Substitutions in a nanobody designed against a TusA family sulfurtransferase

The target was a sulfurtransferase TusA family protein from a Candidatus Rokubacteria bacterium, possibly a single domain of it, with this sequence: MPGADLKLDCVGLFCPMPVLKTREAMRRLEPGQILEMTSDDPASEADVRSWTTRTGNELMEIDRNGATFRFLIRKAR

The starting binder was a 123-residue nanobody: QVQLVESGGGLVQAGGSLRLSCAASGSISSNNTTGWYRQAPGKERELVAAILPEGDIYYADSVKGRFTISRDNAKNTVYLQMNSLKPEDTAVYYCNFMSDTLTGGYIRNRAYWGKGTPVTVSS

Predicted structure:
Amino acid sequence: MPGADLKLDCVGLFCPMPVLKTREAMRRLEPGQILEMTSDDPASEADVRSWTTRTGNELMEIDRNGATFRFLIRKAR
Amino acid sequence: QVQLVESGGGLVQAGGSLRLSCAASGSISSNNTTGWYRQAPGKERELVAAILPEGDIYYADSVKGRFTISRDNAKNTVYLQMNSLKPEDTAVYYCNFMSDTLTGGYIRNRAYWGKGTPVTVSS
């Protein structure tokens, strides 16, 4: 499992803020680099899937532990 | 300690305007996200508007064209100008500041919330 180049903690944030923060964090990455984002907002899985589909970024993994989601997202070119 | 002081709420007739203010006191980093949420009785909390650190602005579809968010960096204050108010805008409005820090490849958000200011829009 590839490690992340940047980790973003969105626990405690409400829809749509986790995705807005994800977009902002991606600006710090080069194409091919990986963001790990964590969130406990129930809407995050749907929001992240929609955002990655719309932007072409690769959703590599979603893990869930209780109410917490962990996403690995690779920045597209 | 960070304290948020909200003001400007109240009772207003439909079609009217209100300006909400939220001043942050204490130590907050200059790299912050700020915004307004609202919660009406029986509904979930909703992000109304936000300003992100690089200046991107978000508005909920229900308020676009009617509400304007702005901030005064020197006063660490965020404003919400609410025009053309409708009864469905009735809610408690909450100010939110988020301080972002980046250390060793890890971005941590620290959020601060106001107590809320009620807004009632009568028909």

Numbering ran sequentially along each chain, without an antibody scheme. The site on the target comprised a strand (Leu6 to Asp9), a largely hydrophobic loop (Cys10 to Pro16) and a helical face (Met17 to Arg28) bearing both nonpolar and charged side chains. All structures and binding outcomes were computed, not measured. Each candidate was made from, and compared with, the best design up to that point, termed the reference. Substitutions were always in the binder.

Candidate 1 combined D56N in CDR2 with G105Q in CDR3, and recognition of the target was predicted to continue essentially unaltered. Asn56 gave up the aspartate's salt bridges to target Arg23 and Arg27, only grazing the latter. Gln105 kept the backbone hydrogen bond to target Lys7 and added packing against Asp5. Neither substitution was retained.

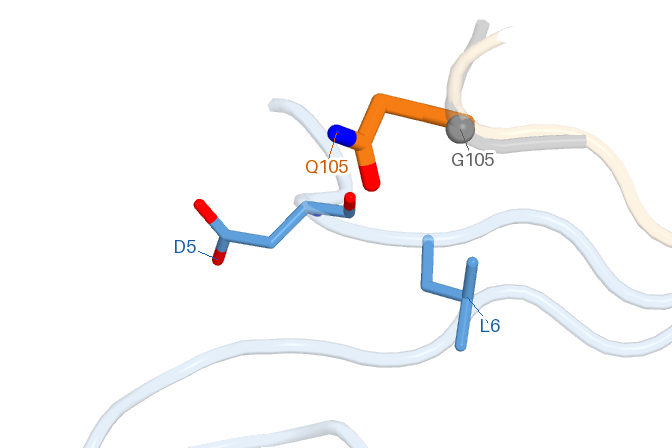
G105Q beside target Asp5 and Leu6, with the old side chain in gray, the new one in orange and target residues in blue. In every panel, a dashed line is a polar contact in that particular model; a bond that most other predictions lack is treated as absent in the text.

Benchmarked against the reference, candidate 2, Y58H in CDR2, ranked about equally for predicted binding and was set aside. Tyr58 had rested against target Pro16 and Leu20, whereas the smaller histidine reached only Leu20, suggesting that this ring's contact with Pro16 was dispensable.

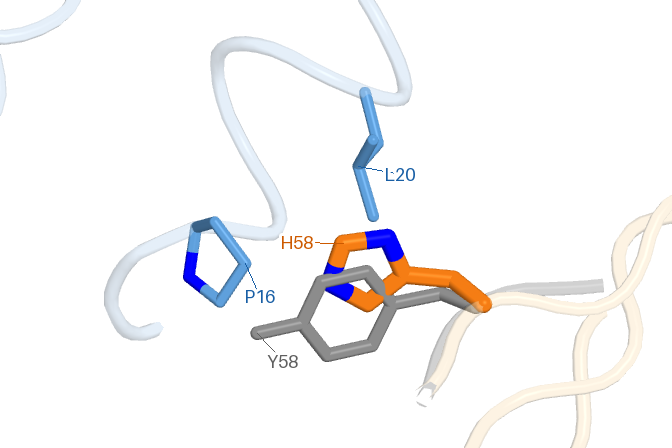
Y58H with target Pro16 and Leu20.

Candidate 3, I107G in CDR3, looked like a far worse binder in the prediction and was discarded. Ile107 had packed against target Leu6 and Leu8 while its backbone hydrogen-bonded to Lys7 and Asp9, in the manner of paired strands. The variant could not be placed reliably on the target. Glycine probably both removed the hydrophobic packing and loosened the backbone needed for pairing.

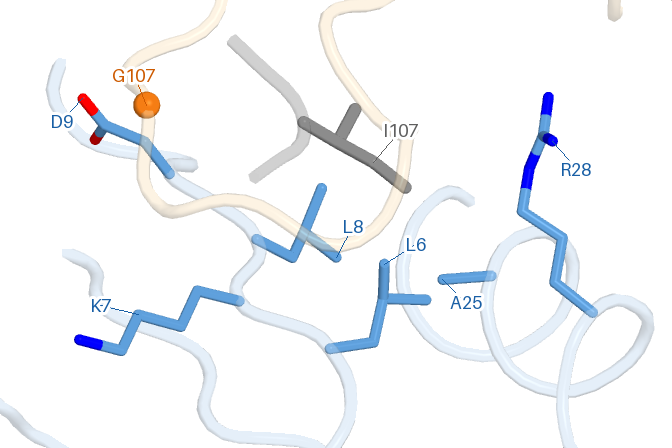
I107G, laid onto the earlier design's pose, with target Leu6 to Asp9, Ala25 and Arg28.

For candidate 4, D56G in CDR2 with L102A in CDR3, the computed change in binding was a decrease, and the reference stood. Asp56 had formed salt bridges with target Arg23 and Arg27, and Leu102 had lain against Arg28. Trimming both side chains may have weakened the hold on the helix, but no dependable pose emerged and their effects could not be separated.

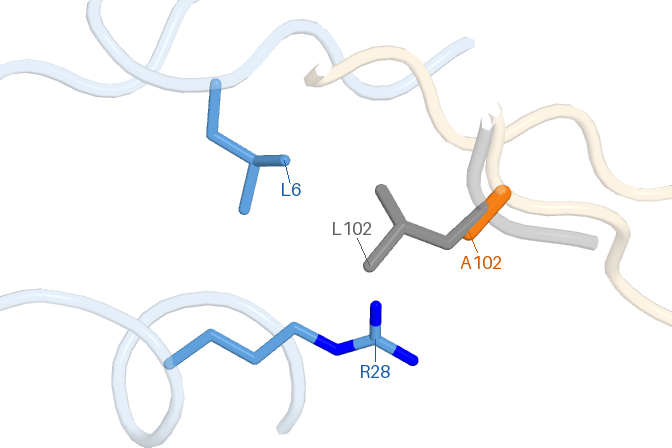
L102A with target Leu6 and Arg28.

Our model estimated that P53S and E54G, the CDR2 substitutions of candidate 5, boosted binding, and this design became the reference. Previously Pro53 had packed against target Glu24, and Glu54 had formed a salt bridge with Arg27. Now the side chain and backbone of Ser53 and the backbone of Gly54 hydrogen-bonded to target Glu24. Unlike proline, serine offers an amide hydrogen and a hydroxyl, and the pair's fit around the carboxylate apparently outweighed the lost salt bridge.

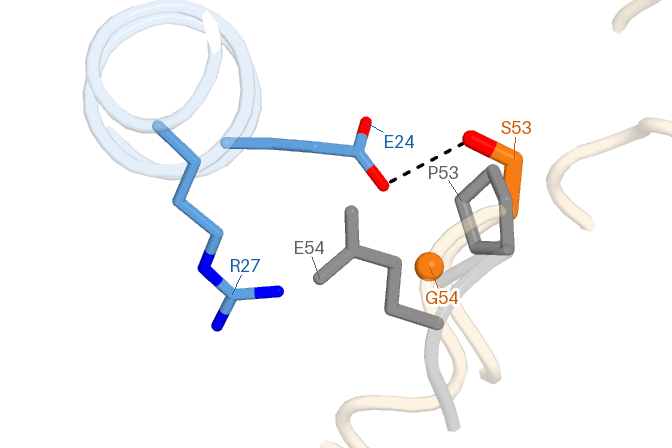
P53S and E54G with target Glu24 and Arg27.

With T33E in CDR1 and L52V in CDR2, recognition by candidate 6 was predicted to deteriorate sharply, and both were dropped. Thr33 had contacted target Met17 and hydrogen-bonded to Lys21, while Leu52 had covered target Leu20 and Glu24. The variant's placement was uncertain. A charge buried beside Met17, the shorter reach of valine, or both could have been responsible.

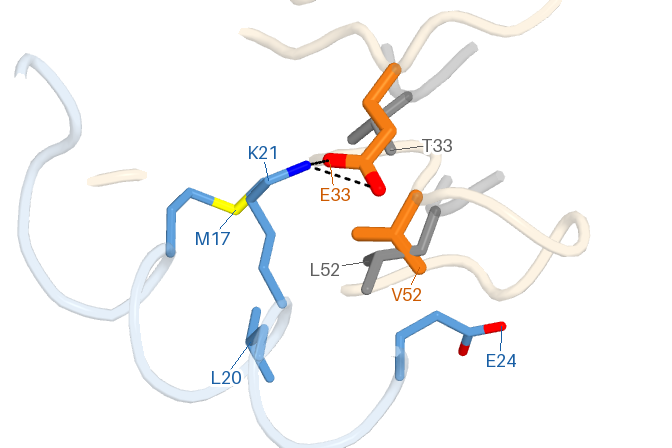
T33E and L52V with target Met17, Leu20, Lys21 and Glu24.

Set against the reference, candidate 7, A111P in CDR3, ranked higher for predicted binding and was carried forward. Ala111 had made no consistent contact, whereas Pro111 packed against target Leu13. The ring plausibly helped to bury this hydrophobic loop residue and may also have stiffened CDR3.

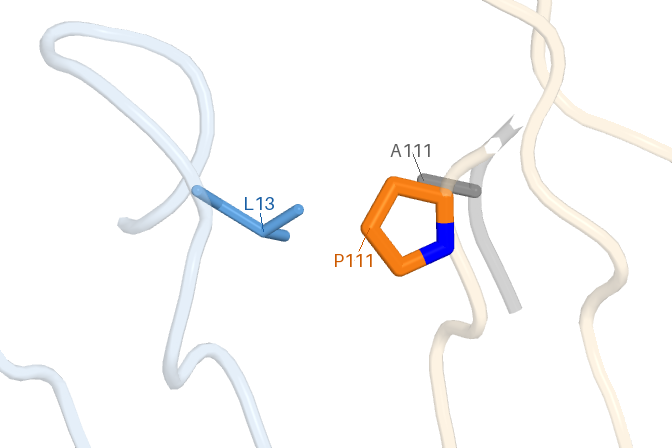
A111P with target Leu13.

Candidate 8, Y58F in CDR2, looked like neither a better nor a worse binder when modelled, and was not kept. Phenylalanine preserved the packing against target Pro16 and Leu20, so the hydroxyl seemed unnecessary. Elsewhere, binder Tyr106 regained a hydrogen bond to target Asp9 seen in the starting design.

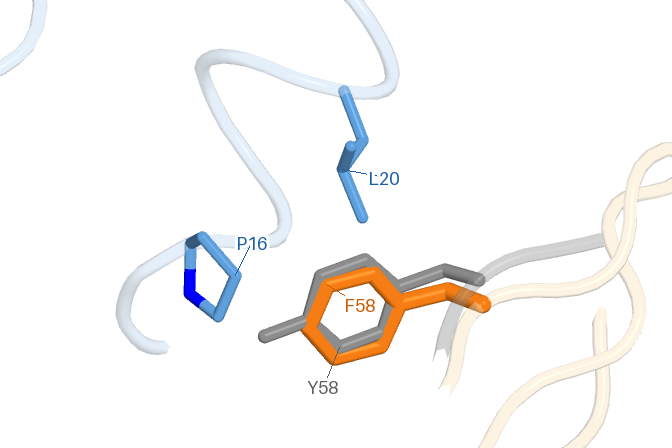
Y58F with target Pro16 and Leu20.

For candidate 9, M98I in CDR3, the predicted change in binding was a large increase, making it the new reference. Ile98 retained methionine's contacts with target Leu13 and Met17 and also packed against Lys21. Binder Tyr37 gained a hydrogen bond to the backbone of target Phe14, as did binder Tyr106 to the target's Asp9 residue. The branched, less flexible side chain probably fitted more snugly between loop and helix.

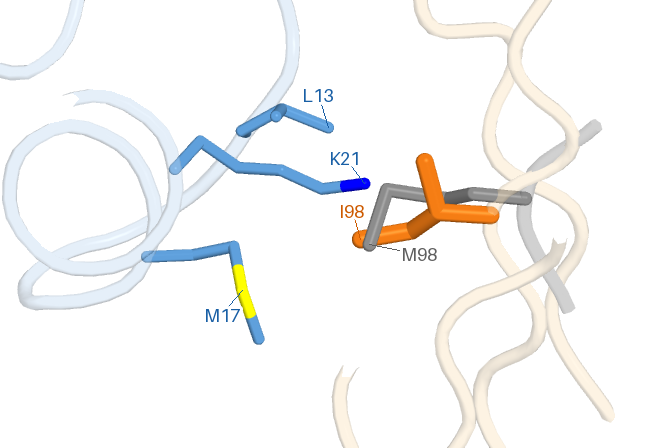
M98I with target Leu13, Met17 and Lys21.

Our model estimated that G105A and P111Y, both in CDR3, greatly diminished binding in candidate 10, which was rejected. Ala105 kept the backbone hydrogen bond to target Lys7, and Tyr111 touched target Gly12 as well as Leu13, but binder Thr33 lost its packing against target Lys21. Because glutamine had been tolerated at position 105, the bulky tyrosine was the likelier cause, although it was not tested alone.

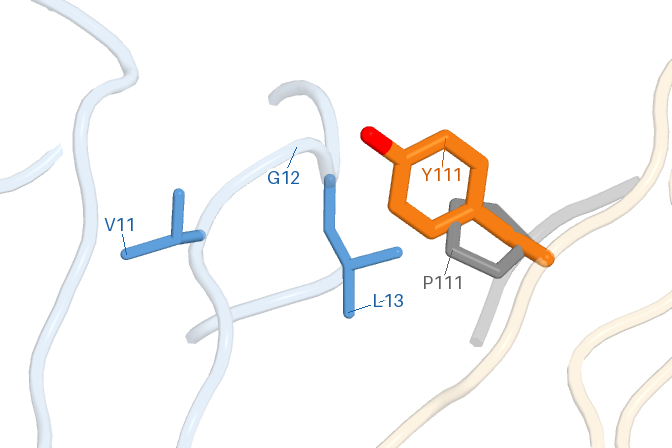
P111Y with target Val11, Gly12 and Leu13.

When I107Y was made in CDR3 for candidate 11, recognition was expected to deteriorate, so isoleucine stayed. Tyrosine maintained the strand contacts, reached target Ala25 and Arg28, and hydrogen-bonded to the latter. However, binder Ser53 lost its backbone hydrogen bond to target Glu24. The larger ring may have won its extra contacts by shifting the binder on the helix.

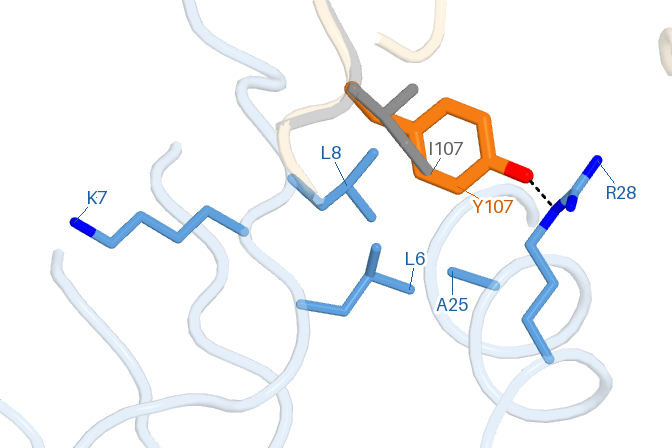
I107Y with target Leu6, Lys7, Leu8, Ala25 and Arg28.

Compared with the reference, candidate 12, carrying S53Y in CDR2 and N109W in CDR3, ranked far lower for predicted binding and was discarded. Tyr53 merely brushed target Glu24 and Arg28, forfeiting serine's hydrogen bonds. Trp109 spread over target Asp9, Val11, Gly12 and Leu13, bonding to the backbone there, but lost asparagine's hydrogen bond to Lys21. Binder Thr33, Tyr37 and Tyr106 also lost contacts, suggesting that the added bulk disturbed the wider interface.

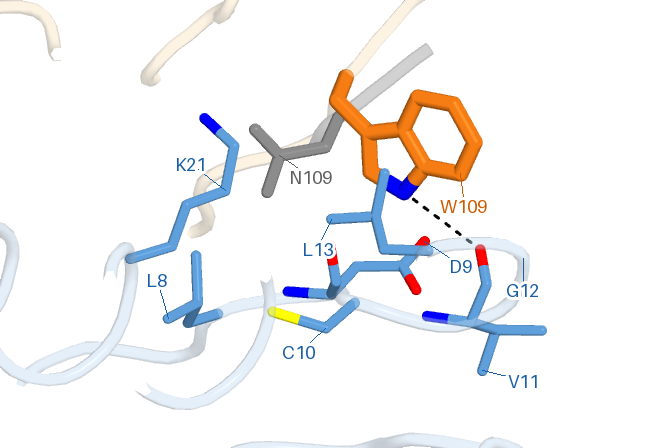
N109W with target Leu8 to Leu13 and Lys21.

Candidate 13, D56E in CDR2, looked comparable to the reference in predicted binding and was not adopted. Glutamate formed the same salt bridges to target Arg23 and Arg27, whose flexible side chains presumably accommodated its extra length.

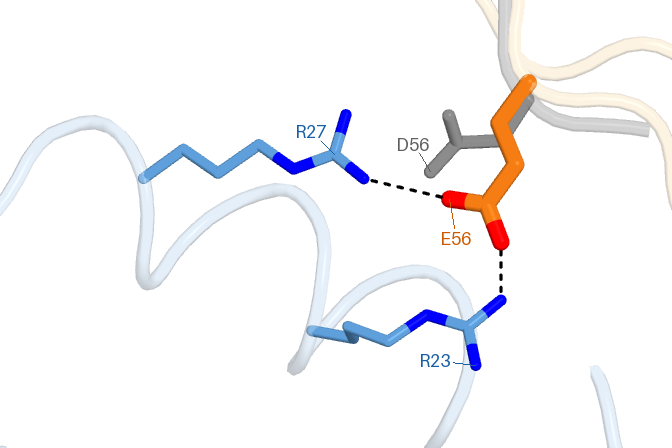
D56E with target Arg23 and Arg27.

For candidate 14, I107S with N109V in CDR3, the computed change in binding was a large decrease, and neither was kept. Ser107 preserved the backbone pairing and the contact with target Leu8, but not Leu6. Val109 still met target Leu13 but lacked asparagine's hydrogen bonds to Asp9 and Lys21. Binder Thr33 and Ile98 also stopped packing against target Lys21. Lost hydrophobic cover and lost polar anchoring could both have contributed.

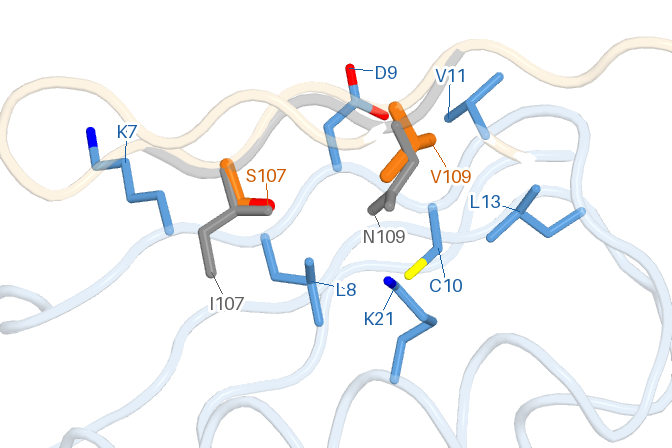
I107S and N109V with target Lys7 to Val11, Leu13 and Lys21.

Our model estimated that A50T in CDR2, candidate 15, did not appreciably change binding, and the reference remained. Threonine packed against target Met17, which alanine had scarcely reached. Meanwhile target Glu24 lost its packing with binder Leu52 and its hydrogen bond to the Ser53 backbone, possibly cancelling the gain.

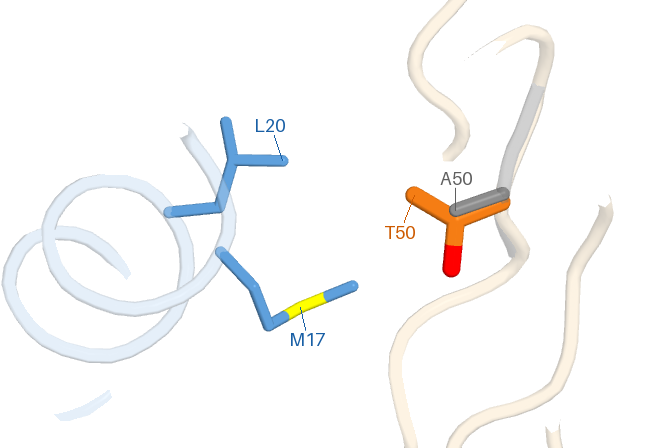
A50T with target Met17 and Leu20.

With S99Q and D100T in CDR3, recognition by candidate 16 was predicted to improve, and it became the reference. Position 99 made no persistent target contact before or after. Asp100 had formed a salt bridge with target Lys21 but lay near the like-charged Glu24, whereas neutral Thr100 hydrogen-bonded to Lys21. Relief of that repulsion was a plausible explanation, though an indirect effect of Gln99 could not be excluded.

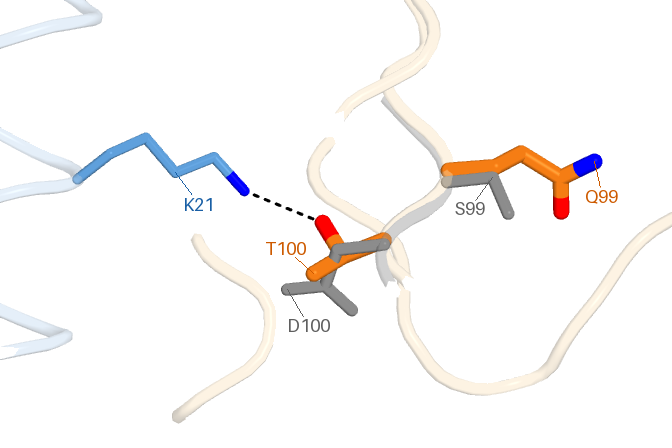
S99Q and D100T with target Lys21.

Benchmarked against the reference, candidate 17, L102Y in CDR3, ranked about equally for predicted binding and was not retained. In this reference Leu102 only skimmed target Leu6 and Arg28, while tyrosine packed against both. Binder Leu47 lost its contact with target Met17, which may have offset any benefit.

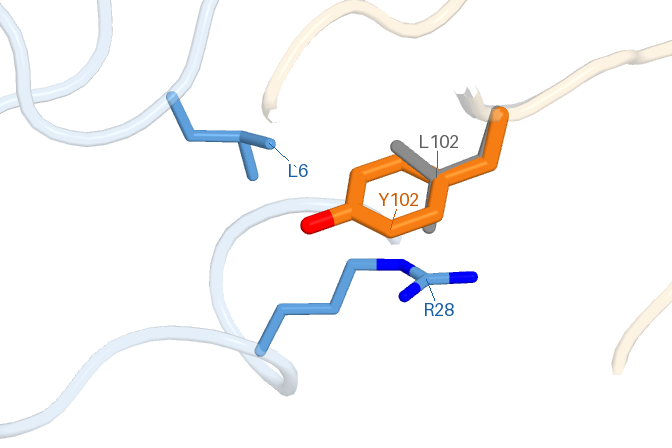
L102Y with target Leu6 and Arg28.

The best design overall was candidate 16, which carried P53S, E54G, M98I, S99Q, D100T and A111P. It ranked far above the start for predicted binding, with a confidently modelled interface. Its sequence was: QVQLVESGGGLVQAGGSLRLSCAASGSISSNNTTGWYRQAPGKERELVAAILSGGDIYYADSVKGRFTISRDNAKNTVYLQMNSLKPEDTAVYYCNFIQTTLTGGYIRNRPYWGKGTPVTVSS

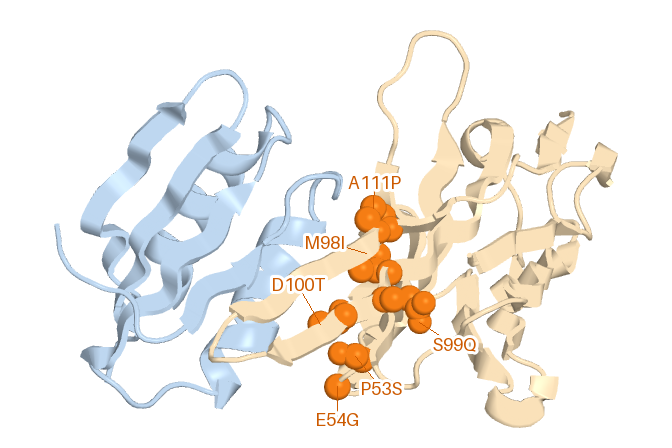
The whole final complex, with the target in pale blue, the binder in pale orange and side chains differing from the start as orange spheres.

Overall, the predictions favored a binder whose CDR3 backbone paired with the target strand at Lys7 and Asp9, with Ile107 covering target Leu6 and Leu8. Compact nonpolar side chains, Ile98 and Pro111, suited the surface around target Leu13. The framework, never varied, met target Phe14 through Tyr37, Arg45 and Trp113, and target Pro16 through Leu47. On the helix, the favored arrangement was small and neutral: binder Thr33, Thr100 and Asn109 hydrogen-bonding to target Lys21, and binder Ser53 and Gly54 to target Glu24, with binder Leu52 packing alongside.

Binder positions 50, 56, 58 and 102 tolerated some substitutions without gain. The predictions argued against glycine or tyrosine at 107 and, on the evidence of paired substitutions only, against large aromatics at 53, 109 and 111, acidic residues at 33 and 100, and the combinations I107S with N109V and D56G with L102A. They tended to favor added contacts only when the existing hold on target Lys21 and Glu24 was preserved.